# A nanobody against a helix and strand of an XdhC family protein

The site on this XdhC family protein from Nannocystis poses a mixed chemical problem. A helix presents small alanines among longer polar and charged side chains, and beside it runs a strand where arginines and nonpolar residues lie close together. A binder has to cover the nonpolar surface while leaving the charges and backbone groups with partners or access to water.

Target sequence: MSRRLSLSTANLAIFTAVTAVLDGVDRRSAALATVIARTGSAPQVIGARLLLHDDGQLRGTVGGGAIEAQVLAACRAVLDDRLPRRIAAHLVRDLGMCCGGSMEVFIEHLEPPRAEAHA

Starting nanobody: QVQLVESGGGLAKPGGSLRLSCVATGTIPSIDRMGWYRQAPGKDRELVAEILRSGRAWYADSVKGRFTISRDDAKNAVYLQMSDLKSEDTAVYYCNIVIFARRGGEYIVNMYWGQGTRVTVSS

Predicted complex (target, then binder):
């Protein structure tokens, strides 16, 4: 996905995928991460989202780099235990550089309805 | 203070195998996620494989079927068995662990990185 997409265009693709999971059209489960607060020079705006499917397919972004690695780690934990998480993600570098920003991210589990009426 | 000690990198021929090991030491609560990333020259660091406390593992498409990740929680260790190595697997491989610290109604993501171990696959 191109980084040049507007926030509303990027979110449309994510909400389309979310709807497909919740309608049972997509039988995979997913974790949906939403930036709900930010401080400093965090790379994304409030409302930015990413969606991680249980097969590893990723849609959207919350800014890339080390902050996104933290968010993705939390998404994988949500896929595993199905419990929502509210996390604080920080811009951190391997060389111990000063912190530039942080984000608060809410992550929720999405799963399709049980398959029942389908022959 | 958490320290990660990586080993097992080195030189391999195409089609060969290497086993990477990483042991976390220090005062360590239960580790929620362990993983391996790699970075080739001029490229971004990428996730290669990860394994959760439940034992559920995830692999990058480029390594599925060739690499196997495992963890030993008694030793706080994570391993990457690399088979059928290809030249495009050449990179510095970094061990990574994640520990969630609870603070009231939210989690702090504590992410720790090793120094890296070099893997070179050359014909």
């Amino acid at each position: 996905m191109s980084r040049r997409l507007s926030l509303s265009t990027a979110n449309l693709a994510i909400f389309t995928a979310v709807t497909a999971v919740l309608d049972g059209v997509d039988r995979r489960s997913a974790a949906l991460a939403t930036v709900i607060a930010r401080t400093g020079s965090a790379p994304q705006v409030i409302g930015a989202r990413l969606l991680l499917h249980d097969d590893g397919q990723l849609r959207g972004t919350v800014g890339g780099g080390a902050i996104e690695a933290q968010v993705l780690a939390a998404c994988r934990a949500v896929l595993d235990d199905r419990l929502p998480r509210r996390i604080a993600a920080h811009l951190v570098r391997d060389l111990g550089m000063c912190c530039g920003g942080s984000m608060e991210v809410f992550i929720e589990h999405l799963e399709p309805p049980r398959a029942e009426a389908h022959a | 203070q958490v320290q990660l000690v990586e080993s097992g990198g080195g030189l391999a021929k195409p089609g060969g195998s290497l086993r990477l090991s990483c042991v976390a030491t220090g005062t360590i609560p239960s580790i929620d996620r362990m993983g391996w990333y790699r970075q080739a020259p001029g490229k971004d660091r990428e996730l290669v494989a990860e394994i959760l406390r439940s034992g559920r593992a995830w692999y990058a498409d480029s390594v599925k079927g060739r690499f196997t990740i495992s963890r030993d929680d008694a030793k706080n260790a994570v391993y990457l068995q690399m088979s059928d190595l290809k030249s495009e697997d050449t990179a510095v491989y970094y061990c990574n662990i994640v520990i969630f610290a609870r603070r009231g109604g939210e989690y702090i993501v504590n992410m720790y990185w090793g120094q890296g171990t070099r893997v070179t696959v050359s014909s």

All structures and outcomes here come from computer prediction, and none from the lab. Residues are numbered sequentially along each chain, without an antibody numbering scheme. Each mutant is made from the running best and compared with it.

In the starting design, the binder's CDR2 gathers around target R76 and D80, with binder E50 forming a salt bridge to R76. CDR3 covers the helix from target A69 to A77 and reaches the strand, where binder Y107 makes backbone hydrogen bonds with target R86 and A88.

## CDR2 and CDR3 along the helix

The first mutant combines S to P at position 54 with V to I at position 109, and these changes are predicted to hurt binding badly. In the running best, binder S54 in CDR2 hydrogen bonds to target D80, while V109 in CDR3 rests against target Q70 and I87. Proline has no hydroxyl to offer, and isoleucine needs more room than valine. The mutant cannot be placed reliably on the target, so it has no new contacts to read, and this pair alone cannot assign the blame.

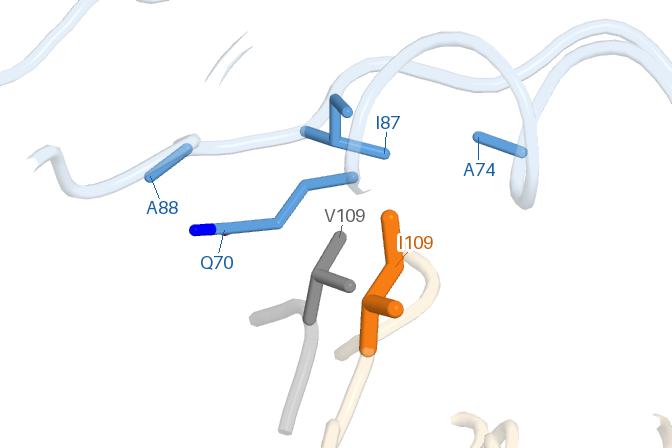
V to I at binder position 109 near target Q70, A74, I87 and A88, with the old side chain in gray, the new one in orange and target residues in blue. Throughout, dashed lines are the polar contacts of just the one model drawn; the discussion ignores those that don't recur across predictions.

With L to F at position 52 and I to K at position 108, the binder's predicted hold on the target stays about the same. Binder L52 lies against target R76 and D80, and phenylalanine keeps those contacts while reaching A77. At 108, isoleucine only grazes target A88, and lysine just as lightly brushes A88 and H90. Elsewhere, binder R33 loses its contact with target A73. Both positions seem to have some room, but the starting design remains the running best.

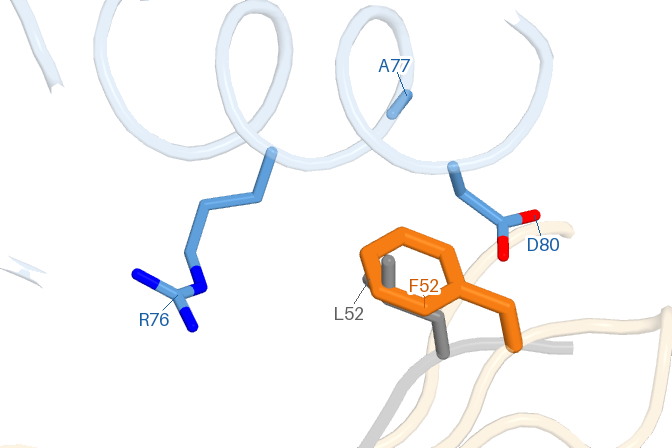
L to F at binder position 52, beside target R76, A77 and D80.

For S to N at position 30 together with M to P at position 111, the predicted direction of binding is sharply downward. Binder S30 in CDR1 has no consistent contact with the target, whereas M111 in CDR3 lies across target A69 and Q70. No dependable complex emerges. Proline is the likelier cause, since it shortens a contacting side chain and constrains the backbone, but the two changes are not separated.

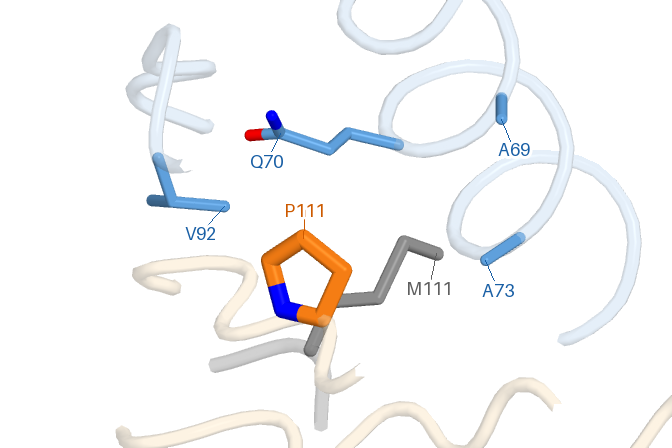
M to P at binder position 111, with target A69, Q70, A73 and V92.

The model estimates that M to S at position 111, on its own, greatly diminishes binding. Methionine's long, flexible side chain covers target A69 and Q70, and with serine the binder has no settled position. A short polar residue probably leaves this part of the helix uncovered.

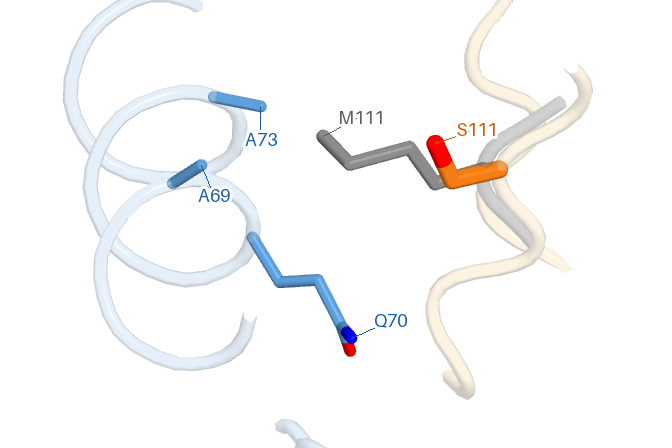
M to S at binder position 111, near target A69, Q70 and A73.

## Around target R76 and the groove beside I87

After S to D at position 54 and W to Y at position 58, predicted affinity stands far below that of the running best. Binder S54 hydrogen bonds to target D80, and binder W58 in CDR2 leans on target R76. Aspartate would replace the hydroxyl with a negative charge facing another, while tyrosine offers a smaller ring. Repulsion is a plausible explanation, though the mutant's placement is too uncertain to confirm it and either change could contribute.

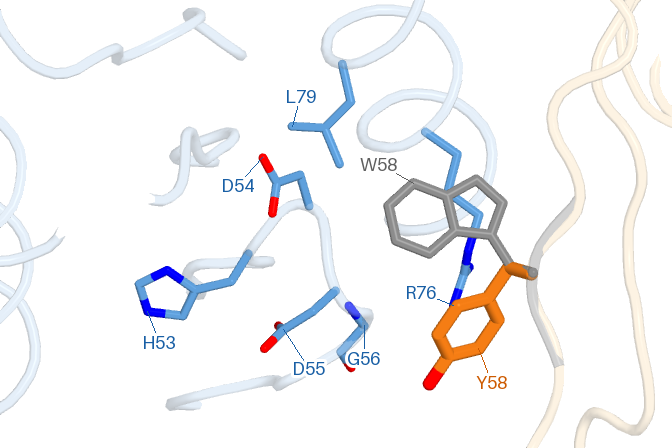
W to Y at binder position 58, laid onto the earlier design's pose, with target H53, D54, D55, G56, R76 and L79.

The single change of W to R at position 58 is predicted to hurt binding severely. Tryptophan gives target R76 a broad aromatic face, a good partner for an arginine side chain. The replacement removes that face and would bring a second positive charge close by, which may be why no credible complex is found.

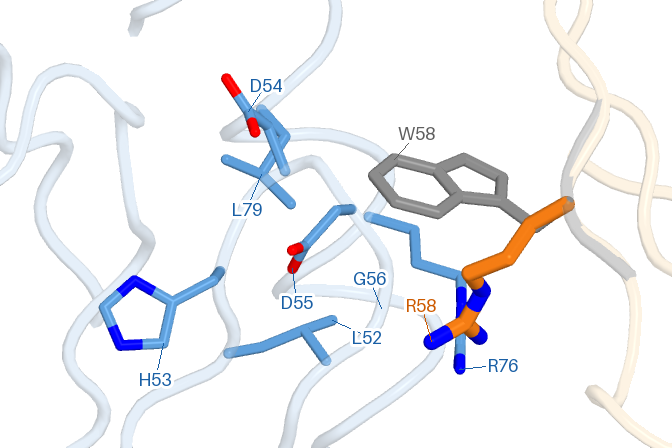
W to R at binder position 58, laid onto the earlier design's pose, among target L52, H53, D54, D55, G56, R76 and L79.

When V to I at position 109 is the only change, the predicted hold on the target loosens drastically. Valine sits between target Q70 on the helix and I87 on the strand, and with just one more carbon the binder no longer docks convincingly. The space is probably tight. This change is enough to account for the first mutant's result, which leaves the effect of proline at 54 unknown.

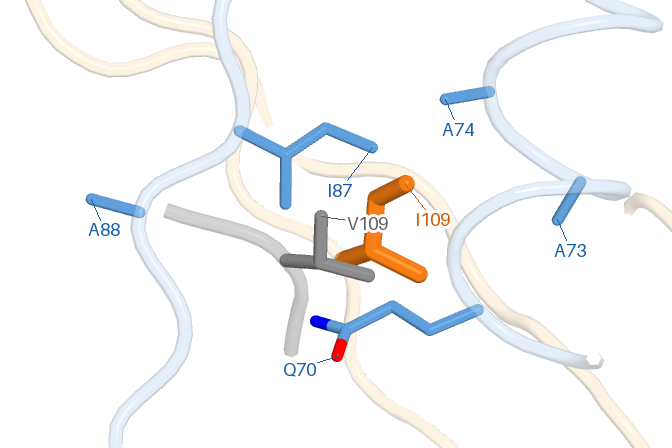
V to I at binder position 109, with target Q70, A73, A74, I87 and A88.

For W to F at position 58, predicted binding moves in neither direction to any real degree. Phenylalanine lies against target R76 as tryptophan does, so a smaller ring appears sufficient. That casts more suspicion on aspartate in the earlier tyrosine mutant, although tyrosine's hydroxyl is never tested alone. The running best keeps W58.

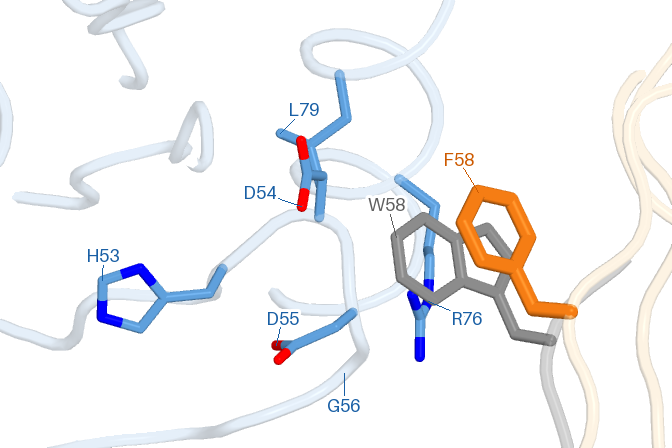
W to F at binder position 58, with target H53, D54, D55, G56, R76 and L79.

The model estimates that L to I at position 52, paired with F to Y at position 100, sharply reduces binding. Binder L52 meets target R76 and D80, and F100 in CDR3 covers target A74, A77 and R85. Isoleucine moves the branch point next to the backbone, and tyrosine adds a hydroxyl over a partly nonpolar patch. Either might disturb the fit, and with no trustworthy structure for the mutant the cause stays open.

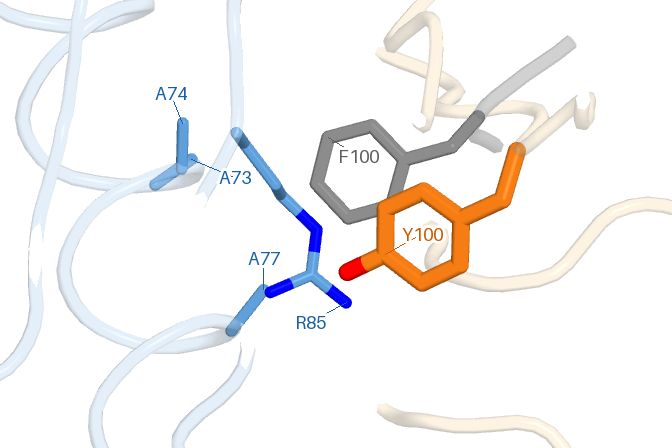
F to Y at binder position 100, beside target A73, A74, A77 and R85.

With S to K at position 54 and G to I at position 105, predicted affinity falls well short of the running best, by a large margin. Binder S54 bonds to target D80, and G105 in CDR3 has only a glancing contact with target R86. Lysine could in principle pair with D80, but it is much longer than serine, and isoleucine restricts a backbone that glycine leaves flexible. The mutant finds no consistent binding mode, and neither change can be singled out.

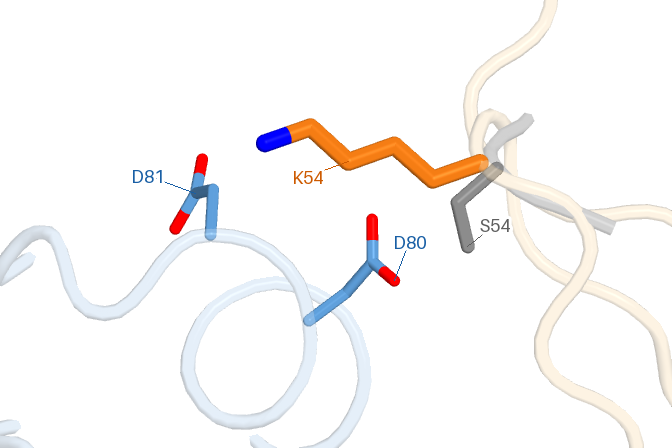
S to K at binder position 54, near target D80 and D81.

The change of V to W at position 109 is predicted to do great harm to binding. A bulky double ring replaces the valine between target Q70 and I87, and the binder's position becomes uncertain. Like the isoleucine result, this suggests a space with little room to spare.

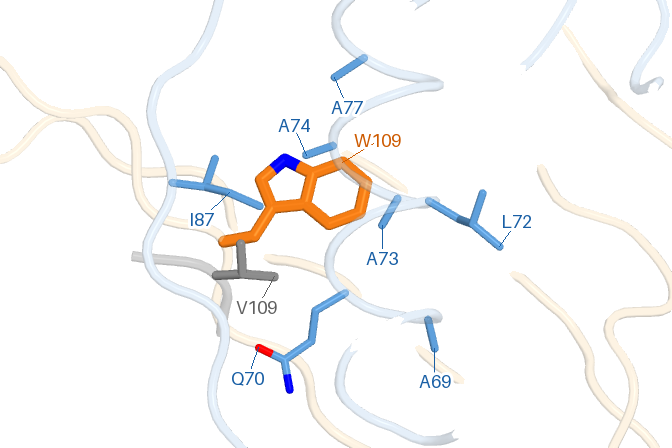
V to W at binder position 109, laid onto the earlier design's pose, with target A69, Q70, L72, A73, A74, A77 and I87.

## The CDR3 tip and the target strand

Given G to L at position 105, the predicted hold on the target is about unchanged. Leucine skims target R86 much as glycine does, so the added bulk finds little to cover. Glycine is evidently not essential here, but the change is not kept.

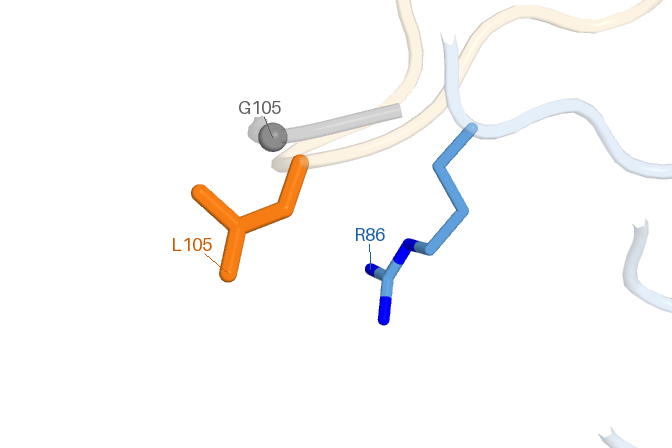
G to L at binder position 105, next to target R86.

For G to S at position 105 together with E to I at position 106, the predicted direction of binding is sharply upward. Serine turns a faint contact with target R86 into a hydrogen bond. Binder E106 lies against R86 but also close to the like charge of target E104, whereas isoleucine carries no charge and nestles against target R86, I87, A88 and E104. Binder V109 also gains a backbone hydrogen bond with target A88.

Relief of repulsion, wider packing and the serine's bond may all help CDR3 settle along the strand, and their shares cannot be separated. Both changes are carried forward in the new running best.

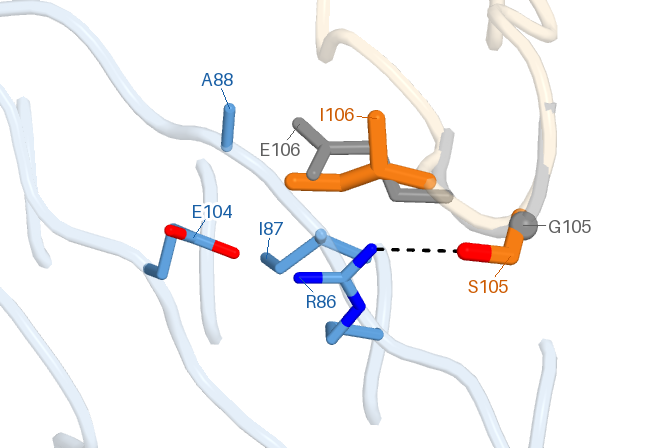
E to I at binder position 106 and G to S at 105, with target R86, I87, A88 and E104.

## The helix face and its borders

The model estimates that R to Y at position 33, combined with V to D at position 109, weakens binding greatly. Binder R33 in CDR1 rests on target A73, and V109 now adds its backbone bond with target A88 to its packing against Q70 and I87. The mutant yields no reliable complex. Burying a carboxylate in valine's place is probably costly, though the tyrosine may contribute too.

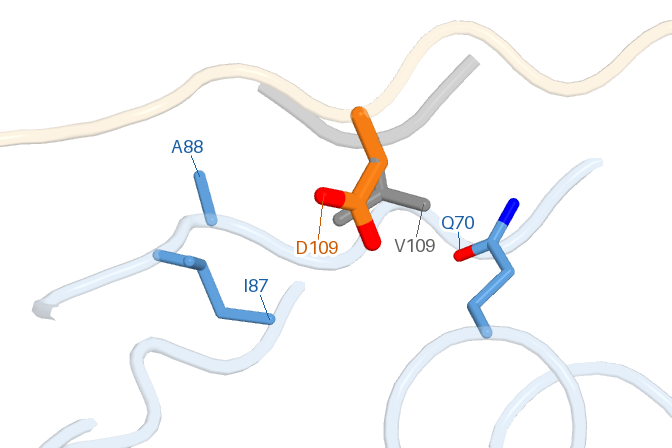
V to D at binder position 109, with target Q70, I87 and A88.

After L to E at position 52 and V to K at position 98, predicted affinity is far lower than in the running best. Binder L52 contacts target R76 and D80, and V98 in CDR3 sits on target A73. Glutamate might attract R76 but would also approach D80, and an alanine offers lysine no charge partner. Either could be responsible, since the mutant cannot be positioned with any certainty.

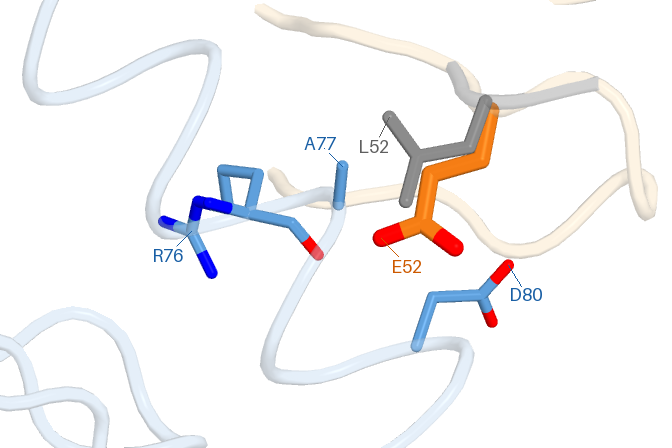
L to E at binder position 52, laid onto the earlier design's pose, beside target R76, A77 and D80.

The change of M to V at position 111 is predicted to hurt binding badly. Where methionine covers target A69 and Q70, valine loses A69 and only grazes Q70. Binder R33 also ends up near the like charge of target R76. Together with the serine and proline mutants, this suggests that the position needs reach as well as nonpolar character.

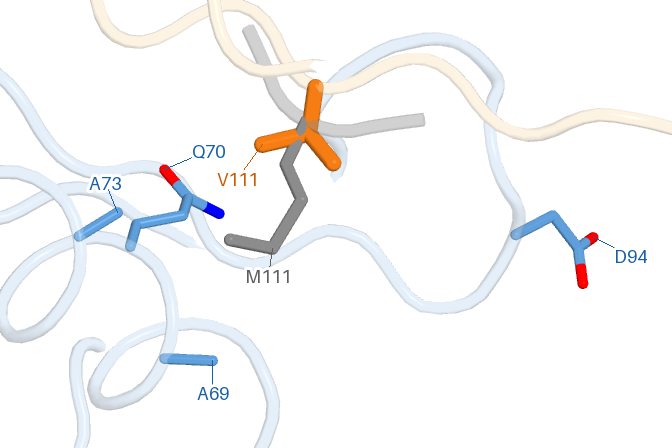
M to V at binder position 111, with target A69, Q70, A73 and D94.

With I to R at position 106, the predicted hold on the target loosens. Arginine forms a salt bridge with target E104 and still lies against E104 and R86, but it gives up isoleucine's contacts with target I87 and A88 and brings its charge close to R86. Between oppositely charged target residues, either charge meets a like neighbor, which may explain why a nonpolar side chain fares better.

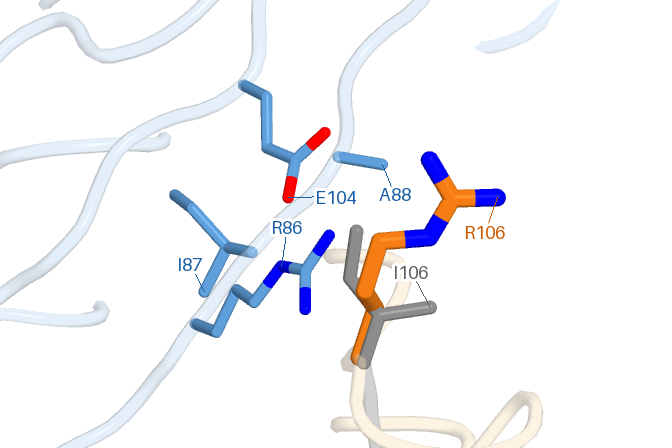
I to R at binder position 106, with target R86, I87, A88 and E104.

For R to D at position 33, the predicted direction of binding is upward. Arginine rests on target A73 and aspartate hardly reaches it, so the local contact does not explain the gain. Elsewhere, binder R56 gains a hydrogen bond to the backbone of target D54, binder W58 reaches target L52, and binder L52 loses its contact with target R76. Removing a long, positive side chain from the neighborhood of R76 may let CDR2 settle differently. The change is kept.

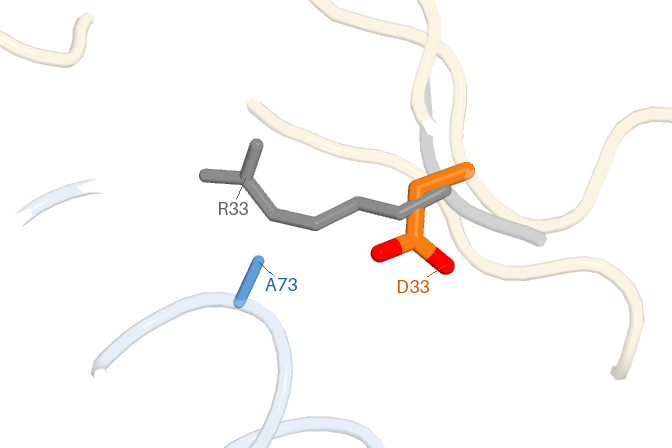
R to D at binder position 33, beside target A73.

## What the target wants

The best design overall carries R to D at position 33, G to S at position 105 and E to I at position 106. Its modelled interface is confident, and its predicted binding is far better than that of the starting nanobody.

Final nanobody: QVQLVESGGGLAKPGGSLRLSCVATGTIPSIDDMGWYRQAPGKDRELVAEILRSGRAWYADSVKGRFTISRDDAKNAVYLQMSDLKSEDTAVYYCNIVIFARRGSIYIVNMYWGQGTRVTVSS

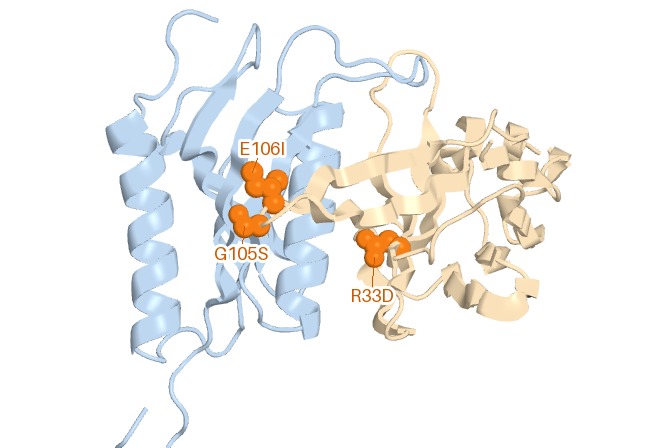
The whole final complex, with the target in pale blue, the binder in pale orange and the side chains that differ from the start as orange spheres.

Along the strand, the predictions favor backbone pairing from binder Y107 and V109 to target R86 and A88. They favor a nonpolar side chain at binder 106, where isoleucine outperforms arginine despite the latter's salt bridge, accompanied by a serine at 105 that bonds to R86.

On the helix, they favor a compact valine at binder 109 and a long methionine at 111. Larger residues at 109 and shorter ones at 111 are the clearest things to avoid. Binder V98 and F100 cover target A73, A74 and A77 and are sensible to keep, though neither is changed alone. At binder 33, aspartate is preferred to arginine.

Around target R76, the predictions favor an aromatic ring at binder 58, either tryptophan or phenylalanine, and disfavor arginine there. The salt bridge from binder E50 persists, as do the contacts of binder L52 and S54 with target D80, although the need for each is not tested in isolation. Binder R56 and framework K64 extend this edge by bonding to the backbone of the target's D54 and D55 loop. Overall, the predictions favor closely sized nonpolar side chains, backbone hydrogen bonds and keeping like charges apart.